Q: The target is bacterial 6-carboxy-5,6,7,8-tetrahydropterin synthase.

Target sequence: MPGVYEIYVKDHFAAAHVLKGYDGNCSNMHGHNWIVEAYIQCTKLDHLGMGIDFMDVKSAVTDVLSKLDHTTLNDLPEFCNMNPTSENVAKFLYTQLSRHLNTEHITVTKVMVFESPGCGSSYREV

Starting nanobody, numbered sequentially along the chain: QVQLVESGGGLVQAEGSLRLSCLVSGDTFDRYSLGWYRQAPGKQREFVARIFTSGSASYADSVRGRFTISKDNSKKTLYLQMGSLQPEDTAVYYCRLYSGGEYWGQGTQVTVSS

Computed backbone of the complex, before any changes:
């Protein structure tokens, strides 16, 4: 089986959210510094031995996170029909980053989102 | 220093086609990936397409299959071929150079009438 390469980039954004229907402290508006980890698979290297430049991955991540940064997630159209849980945020980010980065040889494989350093959710597709 | 100049915008009827150009001055054209964004009135600027230094391209879902990004290294020019245009494609289109800083053109207006 041919090998594949995996590239990893980490970033963050600040946003507030509330979980409607939840009985507890998360039922009130509150903010987090969200940590995002993106994993990108590459099946081909260029003449310099790179699958994709880290600068290209970081710029896509920054562009996508800027839509969430300094917002209340519940007010975004993407979350009008669902709670902005870390699971749903991970899926949203996965989808957006795939649109920015996926090519014939490049695939976003997983996004992890942490609302606190010790607790994260991930989204991937099989 | 880098300058990006878009051209080729205009008024076109629905289902029509248009090709946008972006001339990139300086010695940076081959060194970085390039892209197109658009902004409709009252909306955030949104990603349209990106071409990487390898020549591979990525597209927003709303334009995949209808738009093609390409470049000509000898002319230092980025292109966006737009087909099957719809009124929802009406926006100012911007080219971008991804060099660590934000380098944007001044934009070219595309208006799609029904």

A: Every structure and outcome here is a computed prediction, and none has been checked by experiment.

Q: In the binder's CDR2, S58 hydrogen-bonds to the backbone of target H100 and packs against L101, while Y59 grazes target R99. Is any binding penalty predicted from S58->Y/Y59->W?

A: Yes, a penalty, so the starting design remains the template for the next edits. The variant has no reliable pose. The larger rings may crowd the target, but either edit could be responsible.

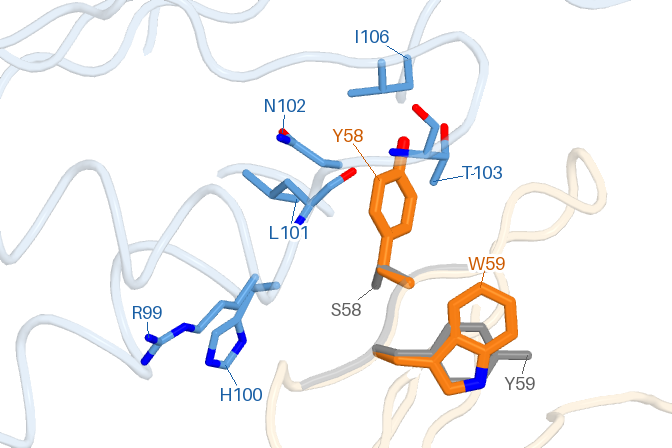
S58->Y/Y59->W laid onto the earlier pose near target R99, H100 and L101, with old side chains gray, new ones orange and target residues blue. Here and below, any dashes link polar atoms that lie close in one sampled model; the text goes by what most predictions agree on, which may be fewer bonds.

Q: Binder F52, also in CDR2, rests against target I52, D56, L101 and T103. How does F52->N affect predicted binding strength?

A: It falls sharply, and no dependable pose emerges. A small polar amide probably cannot replace an aromatic ring on this partly hydrophobic patch.

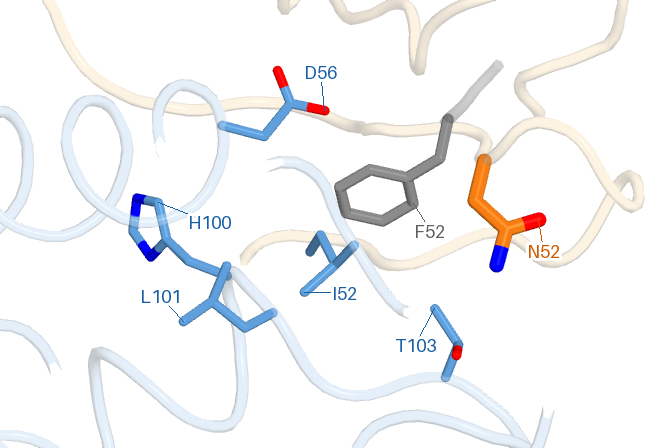
F52->N beside target I52, D56, L101 and T103.

Q: In the binder's CDR3, R96 forms a salt bridge with target D63. Is R96->S predicted to be better, worse or a tie?

A: Far worse, with no trustworthy placement. Serine has neither arginine's reach nor its positive charge, which likely leaves target D63 without its charged partner.

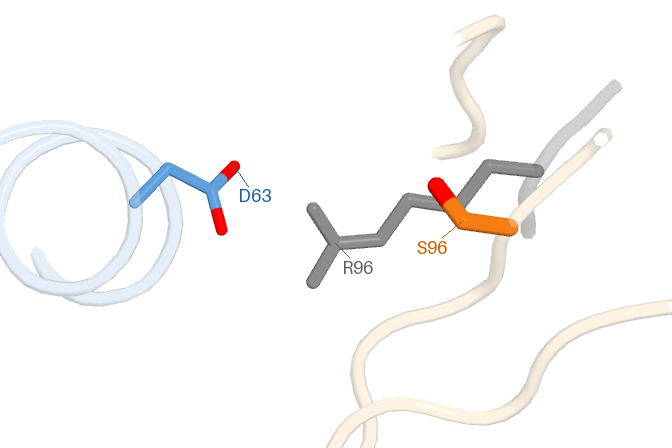
R96->S and target D63.

Q: Binder R50, in CDR2, packs against and salt-bridges target D56 and hydrogen-bonds to target S59. Binder S58 contacts target H100 and L101. What does R50->K/S58->N do to the modelled strength of the complex?

A: Nothing notable, and the template stays. The pose changes, though: binder K50 hydrogen-bonds to the backbone of target H100 and L101, binder N58 hydrogen-bonds to target T103, and both pack against T103. These contacts may offset those lost, so the tie does not show that lysine can do arginine's job.

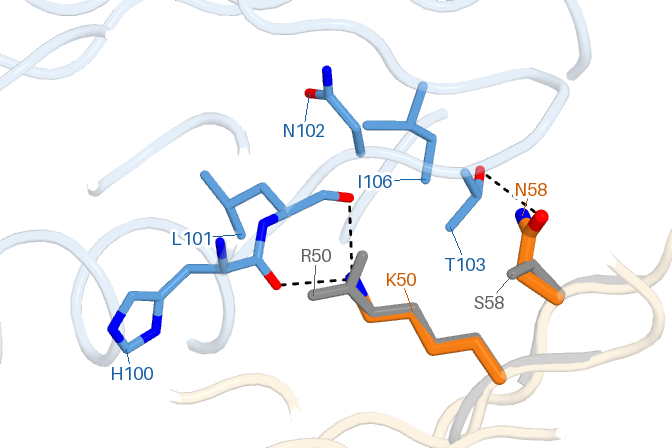
R50->K/S58->N near target H100, L101 and T103, with the old binder laid onto the new pose.

Q: Binder S33, in CDR1, hydrogen-bonds to target D56, and binder S56, in CDR2, lies against target T103. Is a binding penalty expected from S33->H/S56->N?

A: Yes, a large one, and the pose is uncertain. Histidine may be too bulky beside target D56, though its effect cannot be separated from the asparagine's.

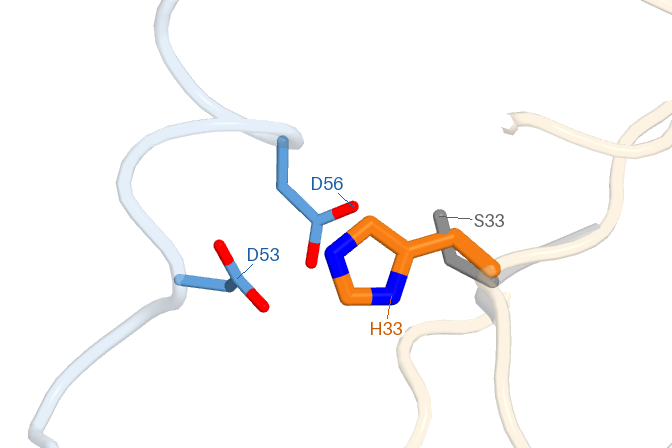
The S33->H edit laid onto the earlier pose, near target D53 and D56.

Q: Binder Y98, in CDR3, only brushes target S59 and D63. What is the predicted impact of Y98->S on binding strength?

A: It decreases, and the binder is no longer placed with confidence. Such light contacts do not explain the loss well; the ring might support the loop itself.

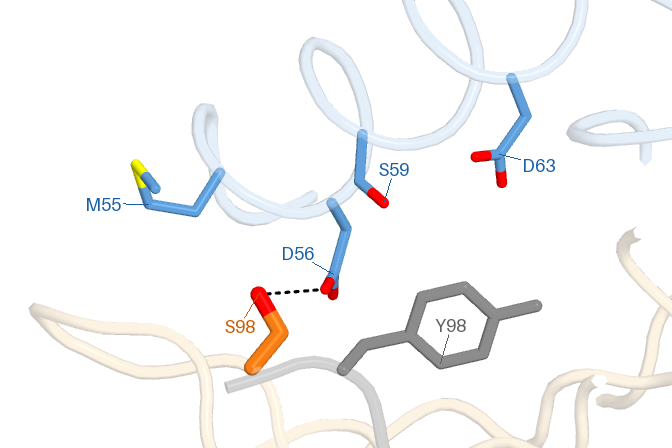
Y98->S near target M55, D56, S59 and D63.

Q: Binder T28 and L34, in CDR1, have no consistent contact with the target. Is T28->I/L34->M computed to be better, worse or a tie?

A: A tie, and the edits are not kept. Neither new residue engages the target steadily, which is probably why little changes.

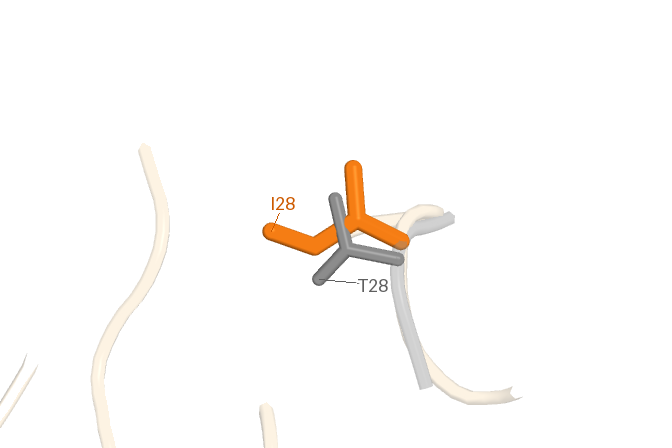
The T28->I edit, with no target residue close enough to draw.

Q: Binder R50 engages target D56 and S59, while G100, in the binder's CDR3, skims target M55. What is R50->Y/G100->S predicted to do to the complex?

A: Weaken it greatly, leaving no reliable pose. Tyrosine cannot form the salt bridge with target D56, a plausible cause, although losing the flexible glycine could also matter.

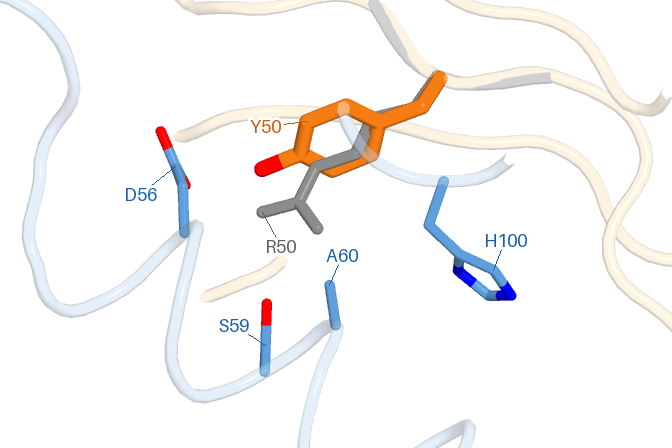
The R50->Y edit laid onto the earlier pose, near target D56, S59, A60 and H100.

Q: Binder S33 and R50 both make polar contacts with target D56. Does S33->L/R50->K carry a predicted binding penalty?

A: Yes, a heavy one, with no settled pose. Leucine cannot hydrogen-bond through its side chain, and lysine offers fewer bonding directions than arginine. Disturbing both partners of target D56 together may be too much.

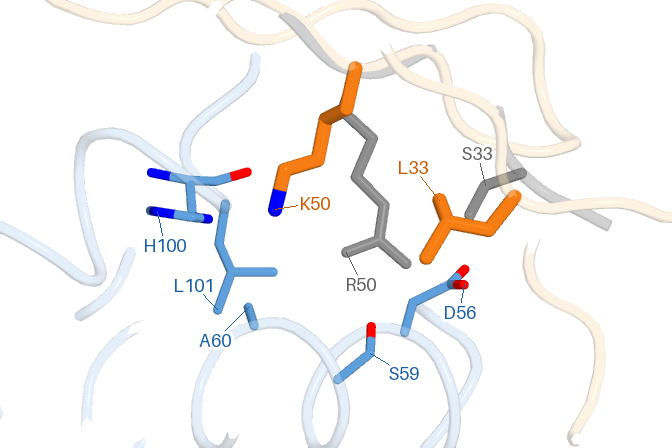
S33->L/R50->K laid onto the earlier pose, near target D56, S59 and H100.

Q: Binder Y59 makes only glancing contact with target R99. How does Y59->V alone change expected binding strength?

A: It decreases. The valine still grazes target R99 and now also target N102, so the contacts offer no clear explanation. Tyrosine may help hold the binder's CDR2 in shape.

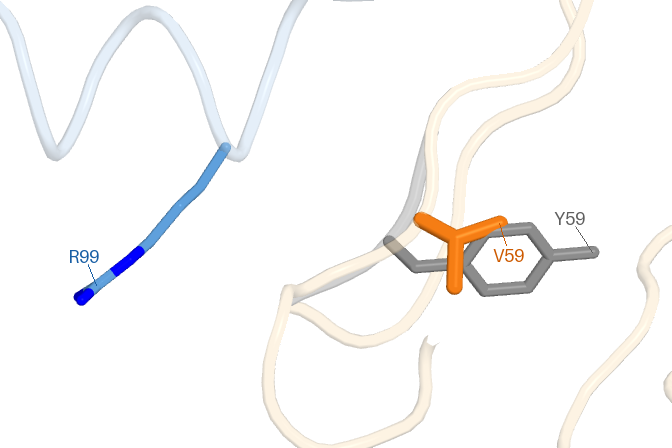
Y59->V beside target R99.

Q: Binder Y98 lightly touches target S59 and D63, and binder G100 lightly touches target M55. Is Y98->S/G100->L predicted to be better, worse or a tie?

A: Worse, and without a dependable pose. Y98->S alone fares similarly, so the leucine shows no sign of compensating.

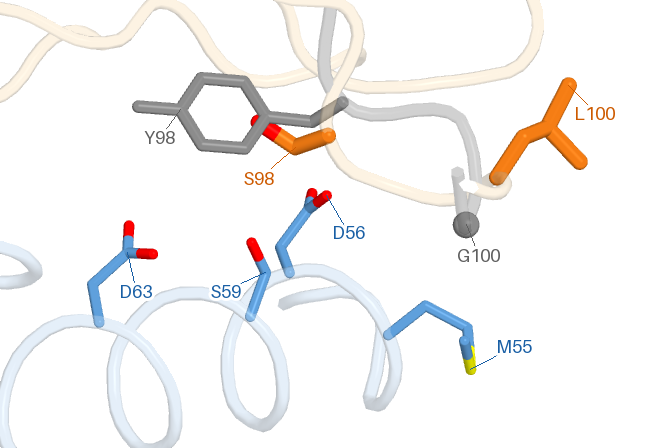
Y98->S/G100->L near target M55, D56, S59 and D63.

Q: Binder S58 bonds to the backbone of target H100 and packs against L101, whereas E102, in the binder's CDR3, has no regular target contact. What does S58->A/E102->N do to the modelled complex?

A: It strengthens it, and this variant becomes the template. Binder A58 gives up the hydrogen bond but still packs against target L101, and binder N102 makes no steady contact. A methyl group may suit the leucine, or shedding a negative charge may help near the target's aspartates. Neither edit is tested alone, so neither can take the credit.

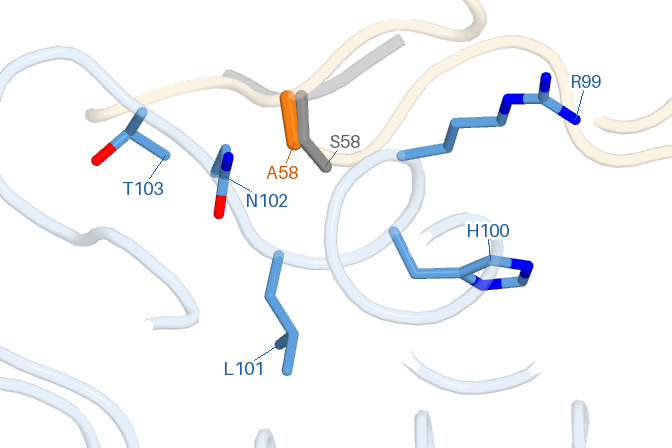
The S58->A edit beside target H100, L101 and T103.

Q: Binder A57, in CDR2, just brushes target N102 and T103. Is any binding penalty predicted from A57->V?

A: Yes, a severe one, and the pose becomes unreliable. The slight contacts hardly account for it, though a branched side chain might distort this stretch of CDR2.

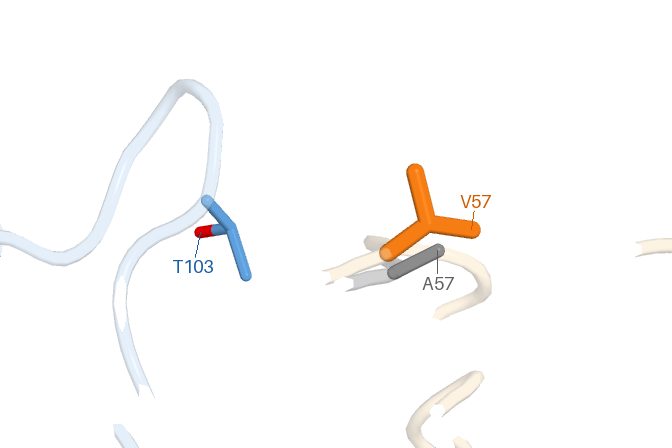
A57->V near target T103.

Q: Binder S56 packs only against target T103. What is the impact of S56->W on computed binding strength?

A: It increases, and the edit joins the template. Binder W56 keeps the contact with target T103 and adds K44, H105 and I106. The broad indole ring likely covers surface that serine cannot reach.

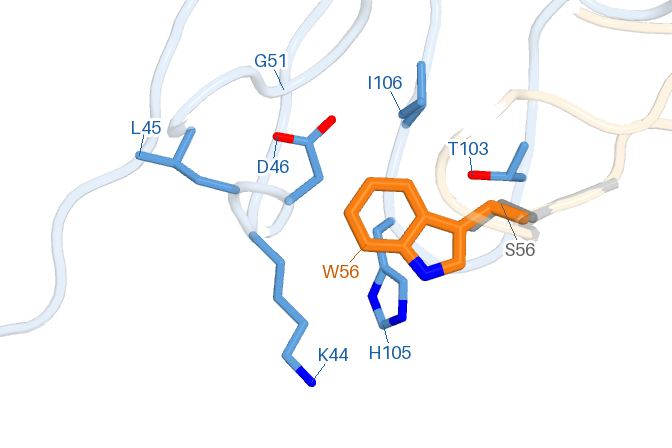
S56->W among target K44, T103, H105 and I106.

Q: Binder R96 still salt-bridges target D63. Is R96->Y expected to be better, worse or a tie?

A: Far worse. Binder Y96 hydrogen-bonds to target S59 instead. Binder S33 gains packing against target D56, and framework Y37 against target D63 and H100. However, binder R50 loses its packing and salt bridge with target D56, and binder W56 loses target T103. Together with the serine result, this suggests that the charge at position 96 helps anchor the whole interface.

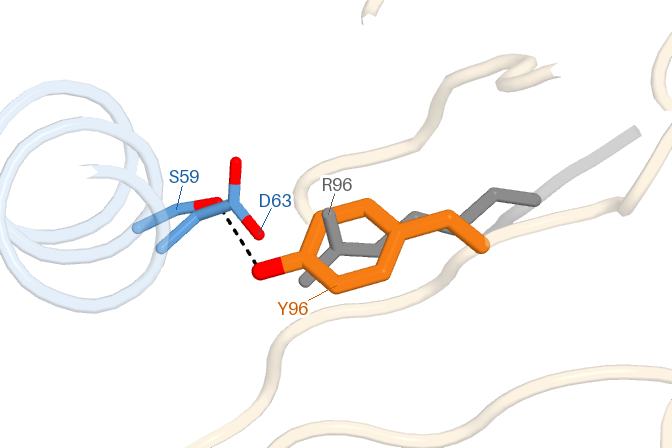
R96->Y near target S59 and D63.

Q: Binder W56 covers target K44, T103, H105 and I106, and binder A58 sits against target L101. What is W56->F/A58->L predicted to do to the complex?

A: Weaken it considerably, with no convincing pose. Phenylalanine may cover less surface, or leucine may overfill the space beside target L101; the variant cannot distinguish these possibilities.

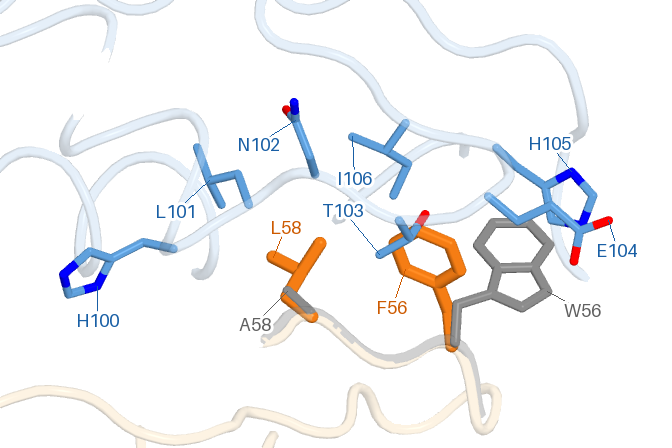
W56->F/A58->L laid onto the earlier pose, near target L101, T103, H105 and I106.

Q: Binder S33 hydrogen-bonds to target D56, and binder Y98 skims target S59 and D63. Is a binding penalty expected from S33->Y/Y98->D?

A: Yes, a large one, and the placement is uncertain. Tyrosine could crowd target D56, while the new aspartate could be repelled by target D63. Either or both may contribute.

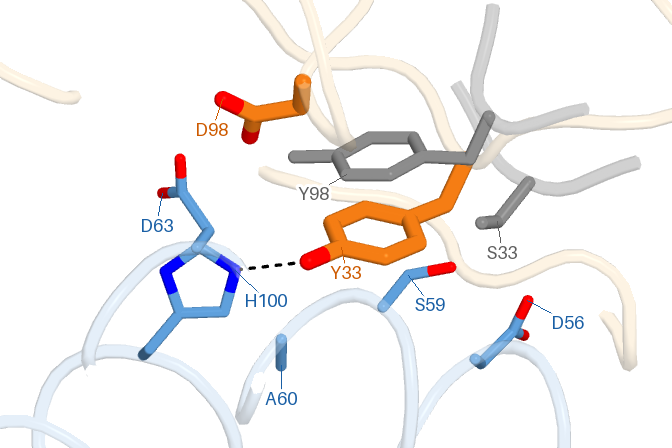
S33->Y/Y98->D near target D56, S59 and D63.

Q: Binder S33 bonds to target D56, and binder R96 pairs with target D63. How does S33->A/R96->Y affect predicted binding strength?

A: It drops steeply. Binder A33 merely grazes target M55, D56 and S59, and binder Y96 hydrogen-bonds to the backbone of target S59. Binder Y37 gains packing against target D63 and H100, and binder R50 against target A60. But R50 again loses its packing and salt bridge with target D56, and binder W56 loses target T103. R96->Y alone is already very costly, so the alanine's share is unclear.

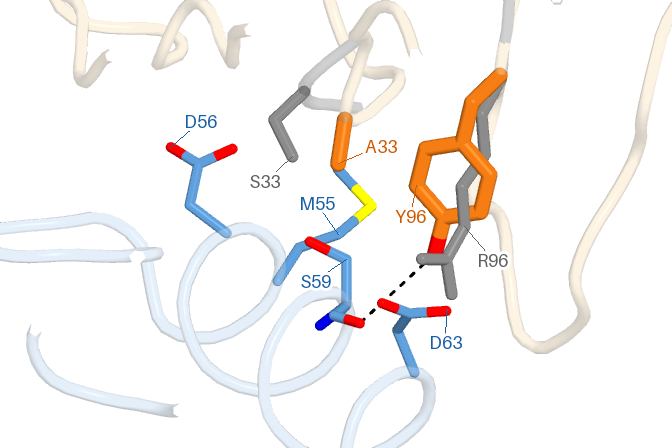
S33->A/R96->Y near target M55, D56, S59 and D63, with the old binder laid onto the new pose.

Q: Which design comes out best overall?

A: The template carrying S56->W/S58->A/E102->N. It is predicted to be far better than the start, with moderate confidence in its interface.

Final sequence: QVQLVESGGGLVQAEGSLRLSCLVSGDTFDRYSLGWYRQAPGKQREFVARIFTSGWAAYADSVRGRFTISKDNSKKTLYLQMGSLQPEDTAVYYCRLYSGGNYWGQGTQVTVSS

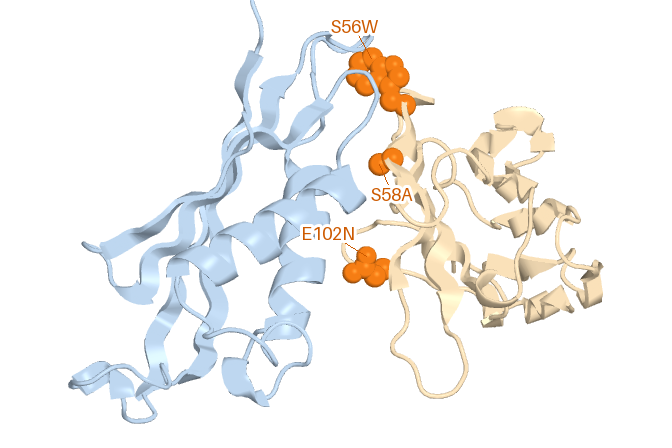
The whole final complex, with the target pale blue, the binder pale orange and side chains that differ from the start as orange spheres.

Q: What does this target want from a binder?

A: The predictions favor positive and polar partners for two aspartates on a target helix. Binder R50 and S33 meet target D56, while binder R96 and Y37 meet target D63. The evidence is clearest for R96, since positions 33 and 50 change only alongside other edits.

They also favor aromatic packing nearby: binder F52 against target I52, L101 and T103, and binder W56 across target K44, T103, H105 and I106. Small residues seem to suit binder positions 57 and 58, with alanine at both in the best design. In the binder's framework, F47 packs against target R99 and H100, and D61 salt-bridges R99, though neither is varied.

The predictions argue against removing the charge at binder position 96, swapping F52 for a small polar residue, or adding bulk at 57, and less certainly at 33 and 58. They also favor keeping binder Y59 and Y98, even though both make little contact with the target.